# Mutating a minibinder against guanylate kinase

The starting design was a helical minibinder of 86 residues, modelled against guanylate kinase from Chlorobaculum tepidum.

Target sequence: MSAEQVLDQGRLIVFSAPSGTGKSTVAKLVMERLGSLEFSVSATTRQMRAGERDGVDYHFLSREEFEKKIAENGFIEHEFFFGNFYGTLLDKTIDAIKAGHNLLFDLDVKGALNLKRIFGDQALLVFLKPPSMEELARRLQARDSESAEALKSRLERAEMELSHAGEFDFVVVNDDLGRTVDAVATRIAEFLPQP

Starting design: MSKKALEEYKEEAVAQVKKMIDIELSTKSVAQKERERKVVFDKLIAVVKKYLPPEEAEELSKGLRVVYLYPSLRSLRRLLHYFEDL

In silico complex, binder last:
């Protein structure tokens, strides 16, 4: 693939953040602001329902097809969740960016770093940080009197996730939602192909 | 479980998961979201315990607690579809 072909292709945007940082809201508002991003379409083994469309709501696979794709390293990430497999298909992701689509992913740190390893400069990894661990703890501690162990687990996971922030392309503290959305949207706009 | 009870279980659980999604996407403070999510999660657990045998309710509740502690739009939408497909 020539350098000029790579520059004309769509781009991949990946958000990661510790739980309680406001990632979903930031992603939503950024997508509304920019208008040119689409959520990636996941693969699943659950059956397609009436009103759903293959390739739009999900890529619907049989269990056998999904397991074959796992064996072939055909997923960027996959998981088993409440009786079904879900994942992000490598081939469908490649096809989408070759068609000029800009895709947004909401992945954990492991999935985000794997995507970056595969796609390199076609991916922009965005990490949202809380203002501090003390502030995150305060926000998470509210009204859960029987869950001191749960709070500890959430904070330990957040510390592990934050330890990887330096591996991300753009790191921003989410303190003021408006400023965060402005900063993230500006950085993504600089990364996306020119119209 | 009767067909009627299954439909009631599904409707009640779906309603709570939709509230979790609304909370996740809201612009409310993180602290307010945590308080609201706790209320909705407790109601969802109550729904599960109302309709499922104790052993099944306990097993499902363990999985639901992981989603509650580490919510994402992705996991909440997948949970919604789980209940919708019952």
């Amino acid at each position: 693939m020539s350098a000029e072909q790579v520059l004309d292709q769509g781009r991949l945007i990946v958000f990661s953040a510790p739980s309680g940082t406001g990632k979903s809201t930031v992603a939503k508002l950024v997508m509304e602001r920019l208008g040119s991003l689409e959520f990636s379409v996941s693969a699943t083994t659950r059956q397609m329902r009436a009103g759903e469309r293959d390739g739009v709501d999900y890529h619907f696979l049989s269990r056998e097809e999904f397991e074959k794709k796992i064996a072939e390293n055909g997923f960027i990430e996959h998981e088993f969740f409440f009786g079904n497999f879900y994942g992000t298909l490598l081939d469908k992701t490649i096809d989408a960016i070759k068609a000029g689509h800009n895709l947004l992913f909401d992945l954990d740190v492991k999935g985000a770093l794997n995507l970056k390893r595969i796609f390199g400069d076609q991916a922009l990894l965005v990490f949202l940080k809380p203002p501090s661990m003390e502030e995150l703890a305060r926000r998470l501690q509210a009204r859960d009197s029987e869950s001191a162990e749960a709070l500890k687990s959430r904070l330990e996971r957040a510390e592990m996730e934050l330890s990887h922030a330096g591996e991300f392309d753009f790191v921003v503290v989410n303190d003021d939602l408006g400023r965060t959305v402005d900063a993230v949207a500006t950085r993504i706009a600089e990364f996306l192909p020119q119209p | 479980m009767s067909k009627k009870a299954l439909e009631e279980y599904k409707e009640e659980a779906v309603a709570q998961v939709k509230k979790m999604i609304d909370i996740e996407l809201s612009t409310k403070s993180v602290a307010q979201k945590e308080r609201e999510r706790k209320v909705v999660f407790d109601k969802l657990i109550a729904v599960v315990k109302k309709y499922l045998p104790p052993e099944e309710a306990e097993e499902l509740s363990k999985g639901l607690r992981v989603v509650y502690l580490y919510p994402s739009l992705r996991s909440l939408r997948r949970l919604l579809h789980y209940f919708e497909d019952l």

The binder's first two helices lay against target Ser24, Thr25 and the region around Arg139. Its third and fourth covered target Phe81 and Phe82, and the fourth also reached target Arg46 and Arg49. All structures and binding effects were computed from predictions of the interface, not measured. Below, mutated residues belong to the binder and their contact partners to the target.

Trial 1. G63Y, S75F and H81M replaced a glycine grazing Phe82, a serine against Phe81 and a histidine hydrogen-bonded to Arg46 and Tyr58. The modelled interface deteriorated sharply. Tyr63 met Phe82, Phe75 shifted to Glu79, and Met81 packed without hydrogen bonds. Lost polar contacts or added bulk may have been responsible.

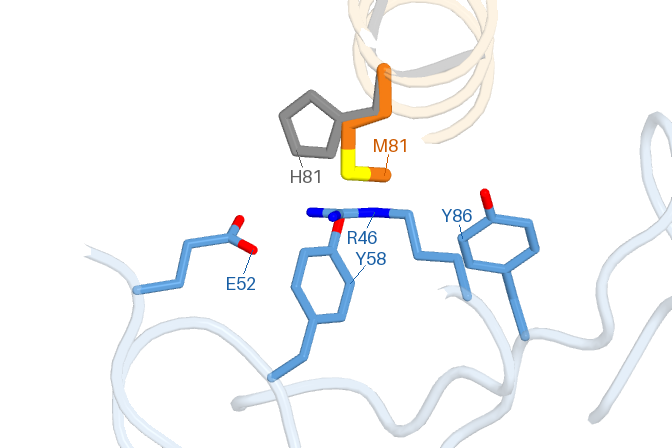
H81M (old side chain gray, new orange) with target Arg46, Tyr58 and Tyr86 (blue). The close-ups each come from a single predicted structure, whose polar contacts are dashed; the discussion ignores those that don't recur across predictions.

Trial 2. H81E alone changed the histidine bonded to Arg46 and Tyr58. It gave a predicted gain and was carried forward. Glu81 kept a hydrogen bond to Tyr58, formed a salt bridge with Arg46 and added a backbone hydrogen bond with Arg49. Negative charge probably suited these arginines.

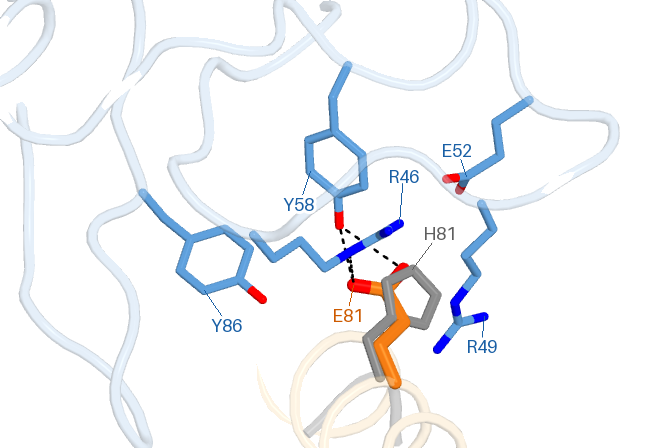
H81E with target Arg46, Arg49 and Tyr58.

Trial 3. E34D, R35K and R78Y altered Glu34, salt-bridged to Arg143 and Arg154; Arg35, against Ala142; and Arg78, bonded to Ser42 and Glu79. A predicted loss followed. Asp34 lacked both bridges, Lys35 only brushed Arg143, and Tyr78 lay among aromatic rings without polar bonds. The missing charge pairs plausibly contributed.

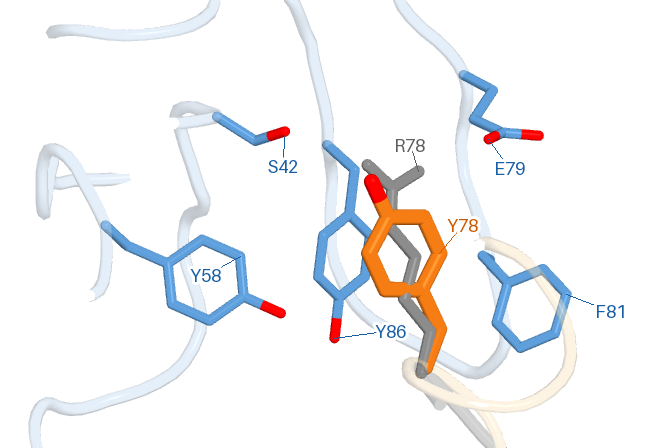
R78Y with target Ser42, Tyr58, Glu79, Phe81 and Tyr86.

Trial 4. L73S, R78V and E81Y changed a leucine with only marginal contacts and the salt-bridge partners of Glu79 and Arg46. Together they were expected to hurt. Ser73 remained peripheral, while Val78 and Tyr81 retained only packing, which apparently could not replace the polar bonds.

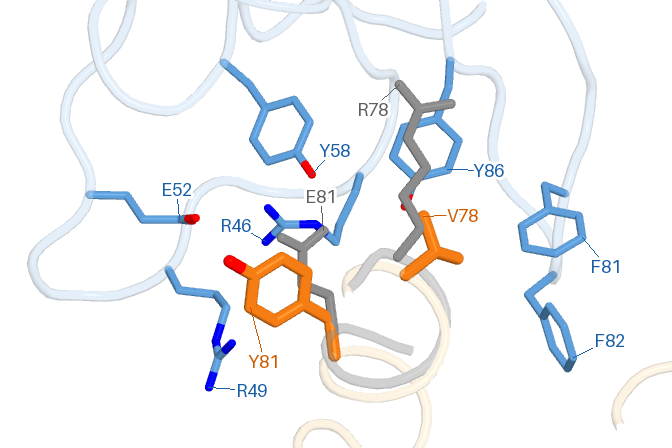
E81Y and R78V with target Arg46, Arg49, Tyr58 and Phe81.

Trial 5. S72Y enlarged a loop serine that scarcely reached Asp106. Predicted binding was essentially unchanged, and the mutation was not kept. Tyr72 hydrogen-bonded to Arg157 and Glu161, but contacts lost elsewhere may have offset this.

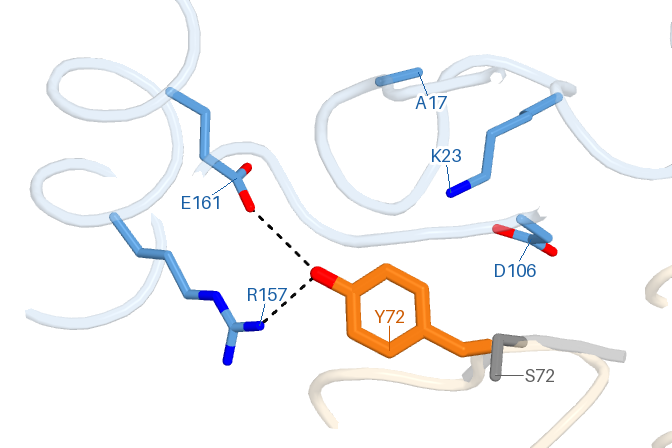
S72Y with target Asp106, Arg157 and Glu161.

Trial 6. E34T, L69R and L73Q replaced the glutamate bridging Arg143 and Arg154, a leucine against Arg154 and another near Phe39. The modelled interface held level, and none was retained. Thr34 lost its bridges, while Arg69 paired with Glu146 and Gln73 touched Phe39, possibly in compensation.

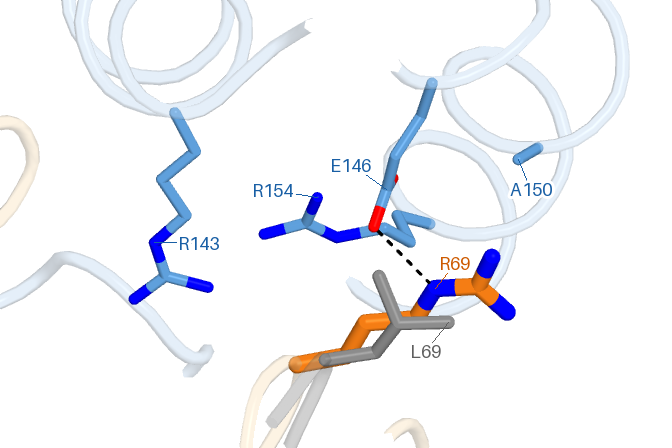
L69R with target Arg143, Glu146 and Arg154.

Trial 7. L25Q, P71T and D85Y affected Leu25 against Lys28, Pro71 near Ser19, and Asp85, paired with Arg49. The result was a predicted loss. The new residues hydrogen-bonded with Lys28, Arg143 and Gln47, respectively, perhaps too little to repay the lost salt bridge and packing.

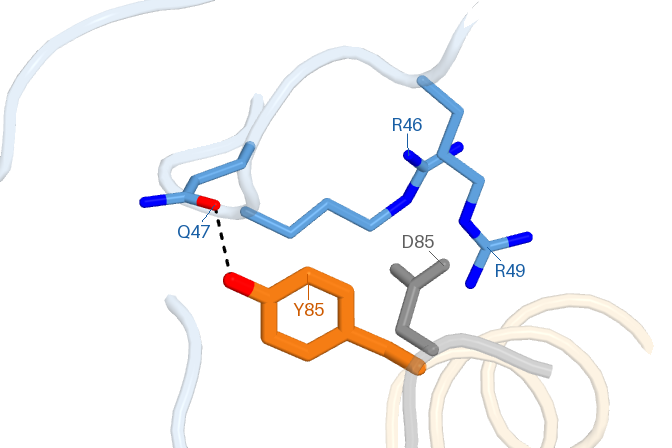
D85Y with target Arg46, Gln47 and Arg49.

Trial 8. R37M, Y70F and E81D changed Arg37, near the like-charged Arg143; Tyr70, against Arg154 and Arg157; and Glu81, paired with Arg46. The set was predicted to be neutral and was left behind. Met37 rested on Arg143, Phe70 kept both neighbours, and Asp81 bridged Arg46 and Arg49, suggesting that either acid could serve there.

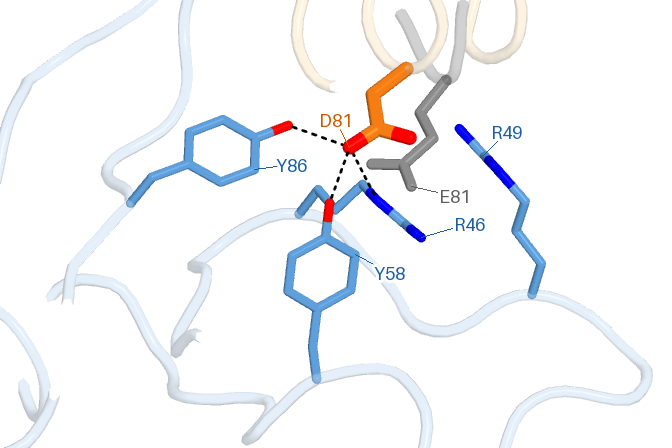
E81D with target Arg46, Arg49, Tyr58 and Tyr86.

Trial 9. A31L, L64Y and R74K replaced Ala31 near Arg139, Leu64 against Phe82, and Arg74, bonded to Glu77 and the Asp106 backbone. The modelled interface deteriorated. Leu31 reached Arg139 and Tyr64 stayed on Phe82, which binder Leu60 no longer contacted. Lys74 kept only the backbone bond, perhaps lacking arginine's reach toward Glu77.

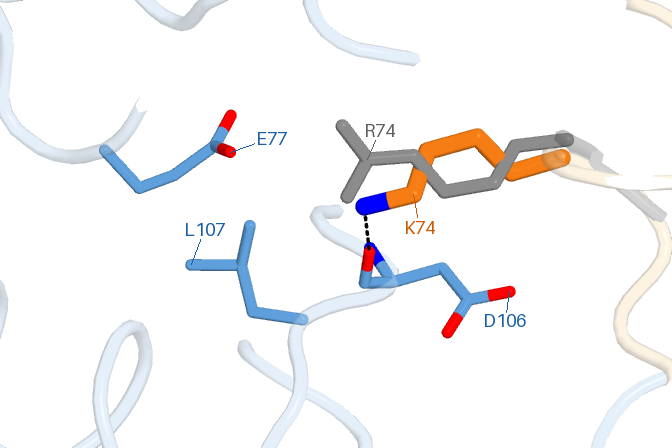
R74K with target Glu77, Asp106 and Leu107.

Trial 10. E34I alone exchanged the helix 2 glutamate bridging Arg143 and Arg154. It was expected to hurt. Ile34 lay against Arg139 and Leu140 without either bridge. The charge probably helped, although threonine had been tolerated alongside other mutations in trial 6.

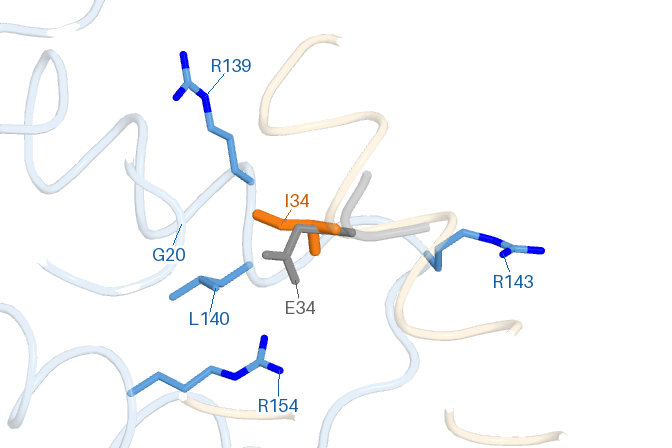
E34I with target Arg139, Leu140, Arg143 and Arg154.

Trial 11. E81F substituted the glutamate bonded to Arg46, Arg49 and Tyr58. This produced a predicted loss. The new ring touched all three but lacked the Arg46 bridge and Tyr58 hydrogen bond, implying that polar chemistry mattered beyond filling space.

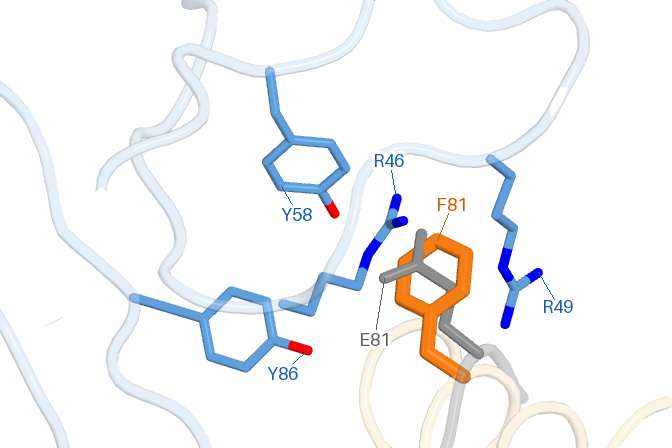
E81F with target Arg46, Arg49 and Tyr58.

Trial 12. K33Q, K38H and R78Q changed Lys33, hydrogen-bonded to Thr25; Lys38, against Arg143; and Arg78, bonded to Ser42 and Glu79. Predicted binding hardly moved, and the set was dropped. Gln33 and Gln78 lost those bonds, while His38 added contact with Asp144. Binder Arg74 picked up Glu79, possibly covering for the missing arginine.

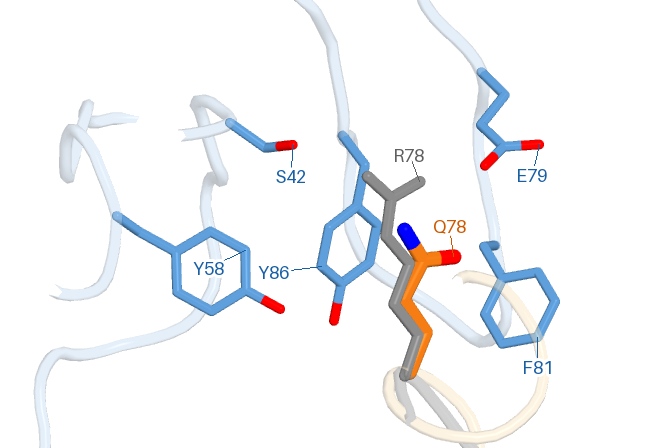
R78Q with target Ser42, Glu79, Phe81 and Tyr86.

Trial 13. Y68K, L69D and E81F replaced residues contacting Arg143, Arg154 and Arg46, respectively. The modelled interface deteriorated. Lys68 paired with Glu146 and Asp69 with Arg154, but each also approached a like charge. E81F again removed the Arg46 bridge and could have explained the loss alone.

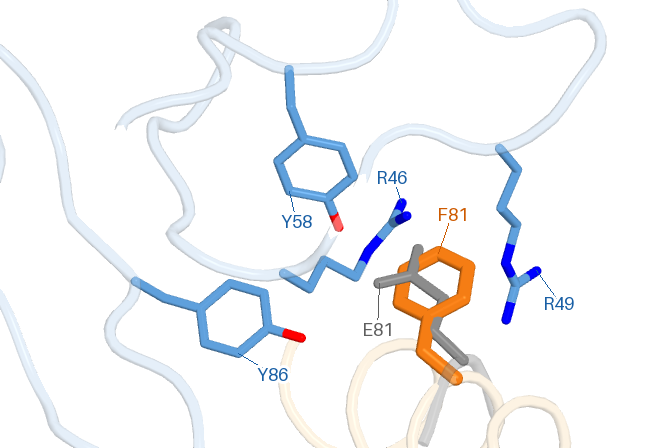
E81F with target Arg46, Arg49, Tyr58 and Tyr86.

Trial 14. K38S, Y68H and Y70F altered two residues against Arg143 and a tyrosine against Arg154 and Arg157. A slight predicted gain made this the best design so far. Ser38 and Phe70 preserved the packing, and His68 had no stable partner, so the contacts did not explain the gain.

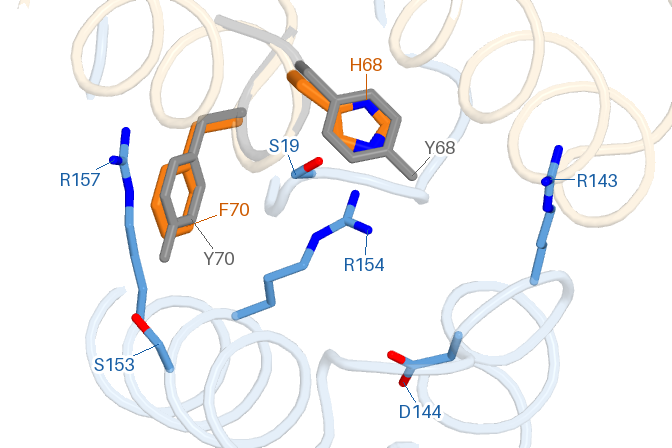
Y70F and Y68H with target Arg143, Arg154 and Arg157.

Trial 15. D42A, L69M and E84F changed Asp42, without a lasting contact; Leu69, against Arg154; and Glu84, paired with Arg49. No clear change was predicted, and none was adopted. Ala42 stayed uninvolved, Met69 added Ala150, and Phe84 gave up the bridge, which may have been dispensable or offset.

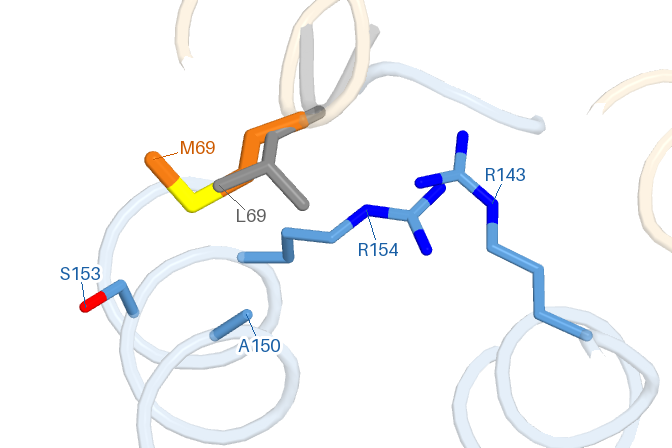
L69M with target Ala150 and Arg154.

Trial 16. V30G, R74N and E81W replaced a valine against Gly20 and Arg139 and the partners of Glu77 and Arg46. The predicted loss was large. Gly30 hardly reached the target, and neither Asn74 nor Trp81 could form a salt bridge. These deficits probably accumulated.

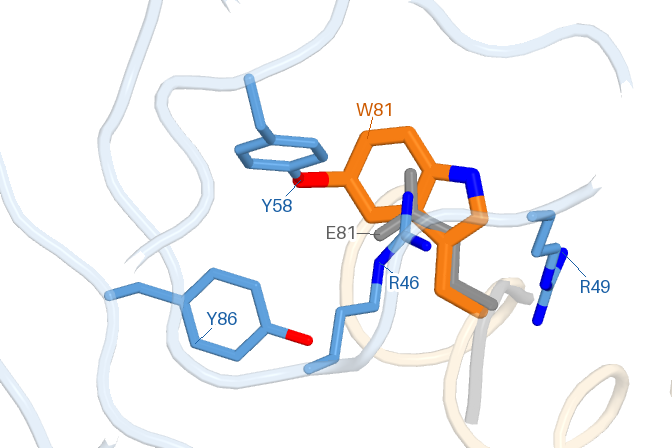
E81W with target Arg46, Arg49 and Tyr58.

Trial 17. V30E, G63R and V66E changed Val30, against Gly20 and Arg139; Gly63, grazing Phe82; and Val66, which had no regular partner. The modelled interface improved slightly, and all were kept. Glu30 hydrogen-bonded to the Gly22 backbone, Arg63 leaned on Phe82, and Glu66 remained unengaged. Glycine-rich loops often accommodate anions, so Glu30 may have contributed, but it was never tested alone.

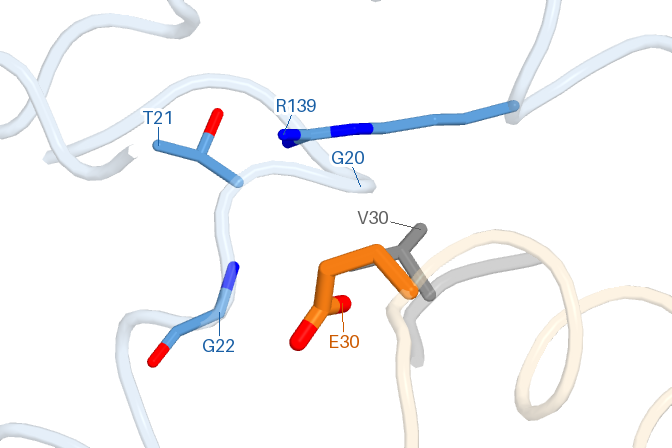
V30E with target Gly20, Thr21, Gly22 and Arg139.

Trial 18. L25Q, R63W and R74A replaced Leu25 against Ser24 and Lys28, Arg63 against Phe82, and Arg74, paired with Glu77. The combination was expected to hurt. Gln25 kept only Lys28, Trp63 stayed on Phe82, and Ala74 disengaged. Losing the Glu77 bridge and the Ser24 contacts was a plausible cause.

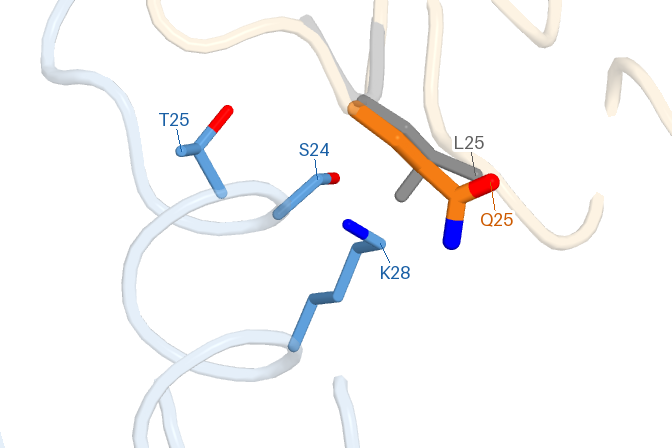
L25Q with target Ser24, Thr25 and Lys28.

The best design overall came from trial 17 and carried V30E, K38S, G63R, V66E, Y68H, Y70F and H81E. It showed a large predicted gain over the start, with a confidently modelled interface in which binder His68 now hydrogen-bonded to target Arg143.

Final design: MSKKALEEYKEEAVAQVKKMIDIELSTKSEAQKERERSVVFDKLIAVVKKYLPPEEAEELSKRLREVHLFPSLRSLRRLLEYFEDL

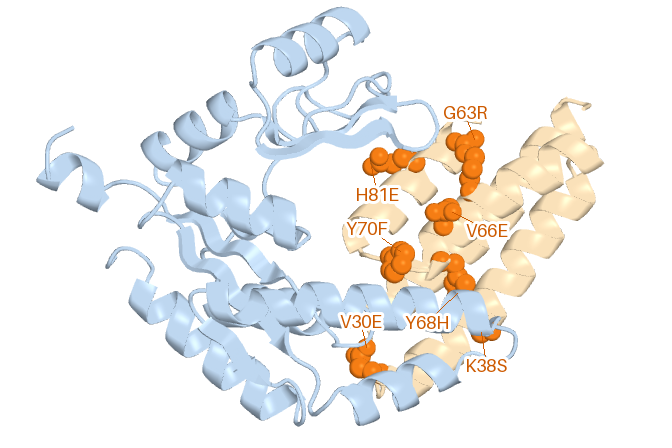
The final complex, with the target pale blue, the binder pale orange and mutated side chains as orange spheres.

The predictions most clearly favored an acid at binder position 81, facing target Arg46, Arg49 and Tyr58. Every variant with an aromatic residue or methionine there fared worse. They also preferred glutamate to isoleucine at binder position 34, beside target Arg143 and Arg154.

Evidence from combined mutations was less direct. It favored keeping binder Arg74 opposite target Glu77 and, more tentatively, binder Asp85 opposite target Arg49 and binder Glu30 at the target's glycine-rich loop. Binder position 78 accepted arginine or glutamine, whereas tyrosine and valine accompanied losses. Binder Leu60, Leu64, Val67, Leu79 and Tyr82 provided hydrophobic cover for target Phe81 and Phe82, although most were never varied. Overall, the predictions favored complementary charges around that hydrophobic patch and generally disfavored trading buried or closely paired charges for greasy bulk.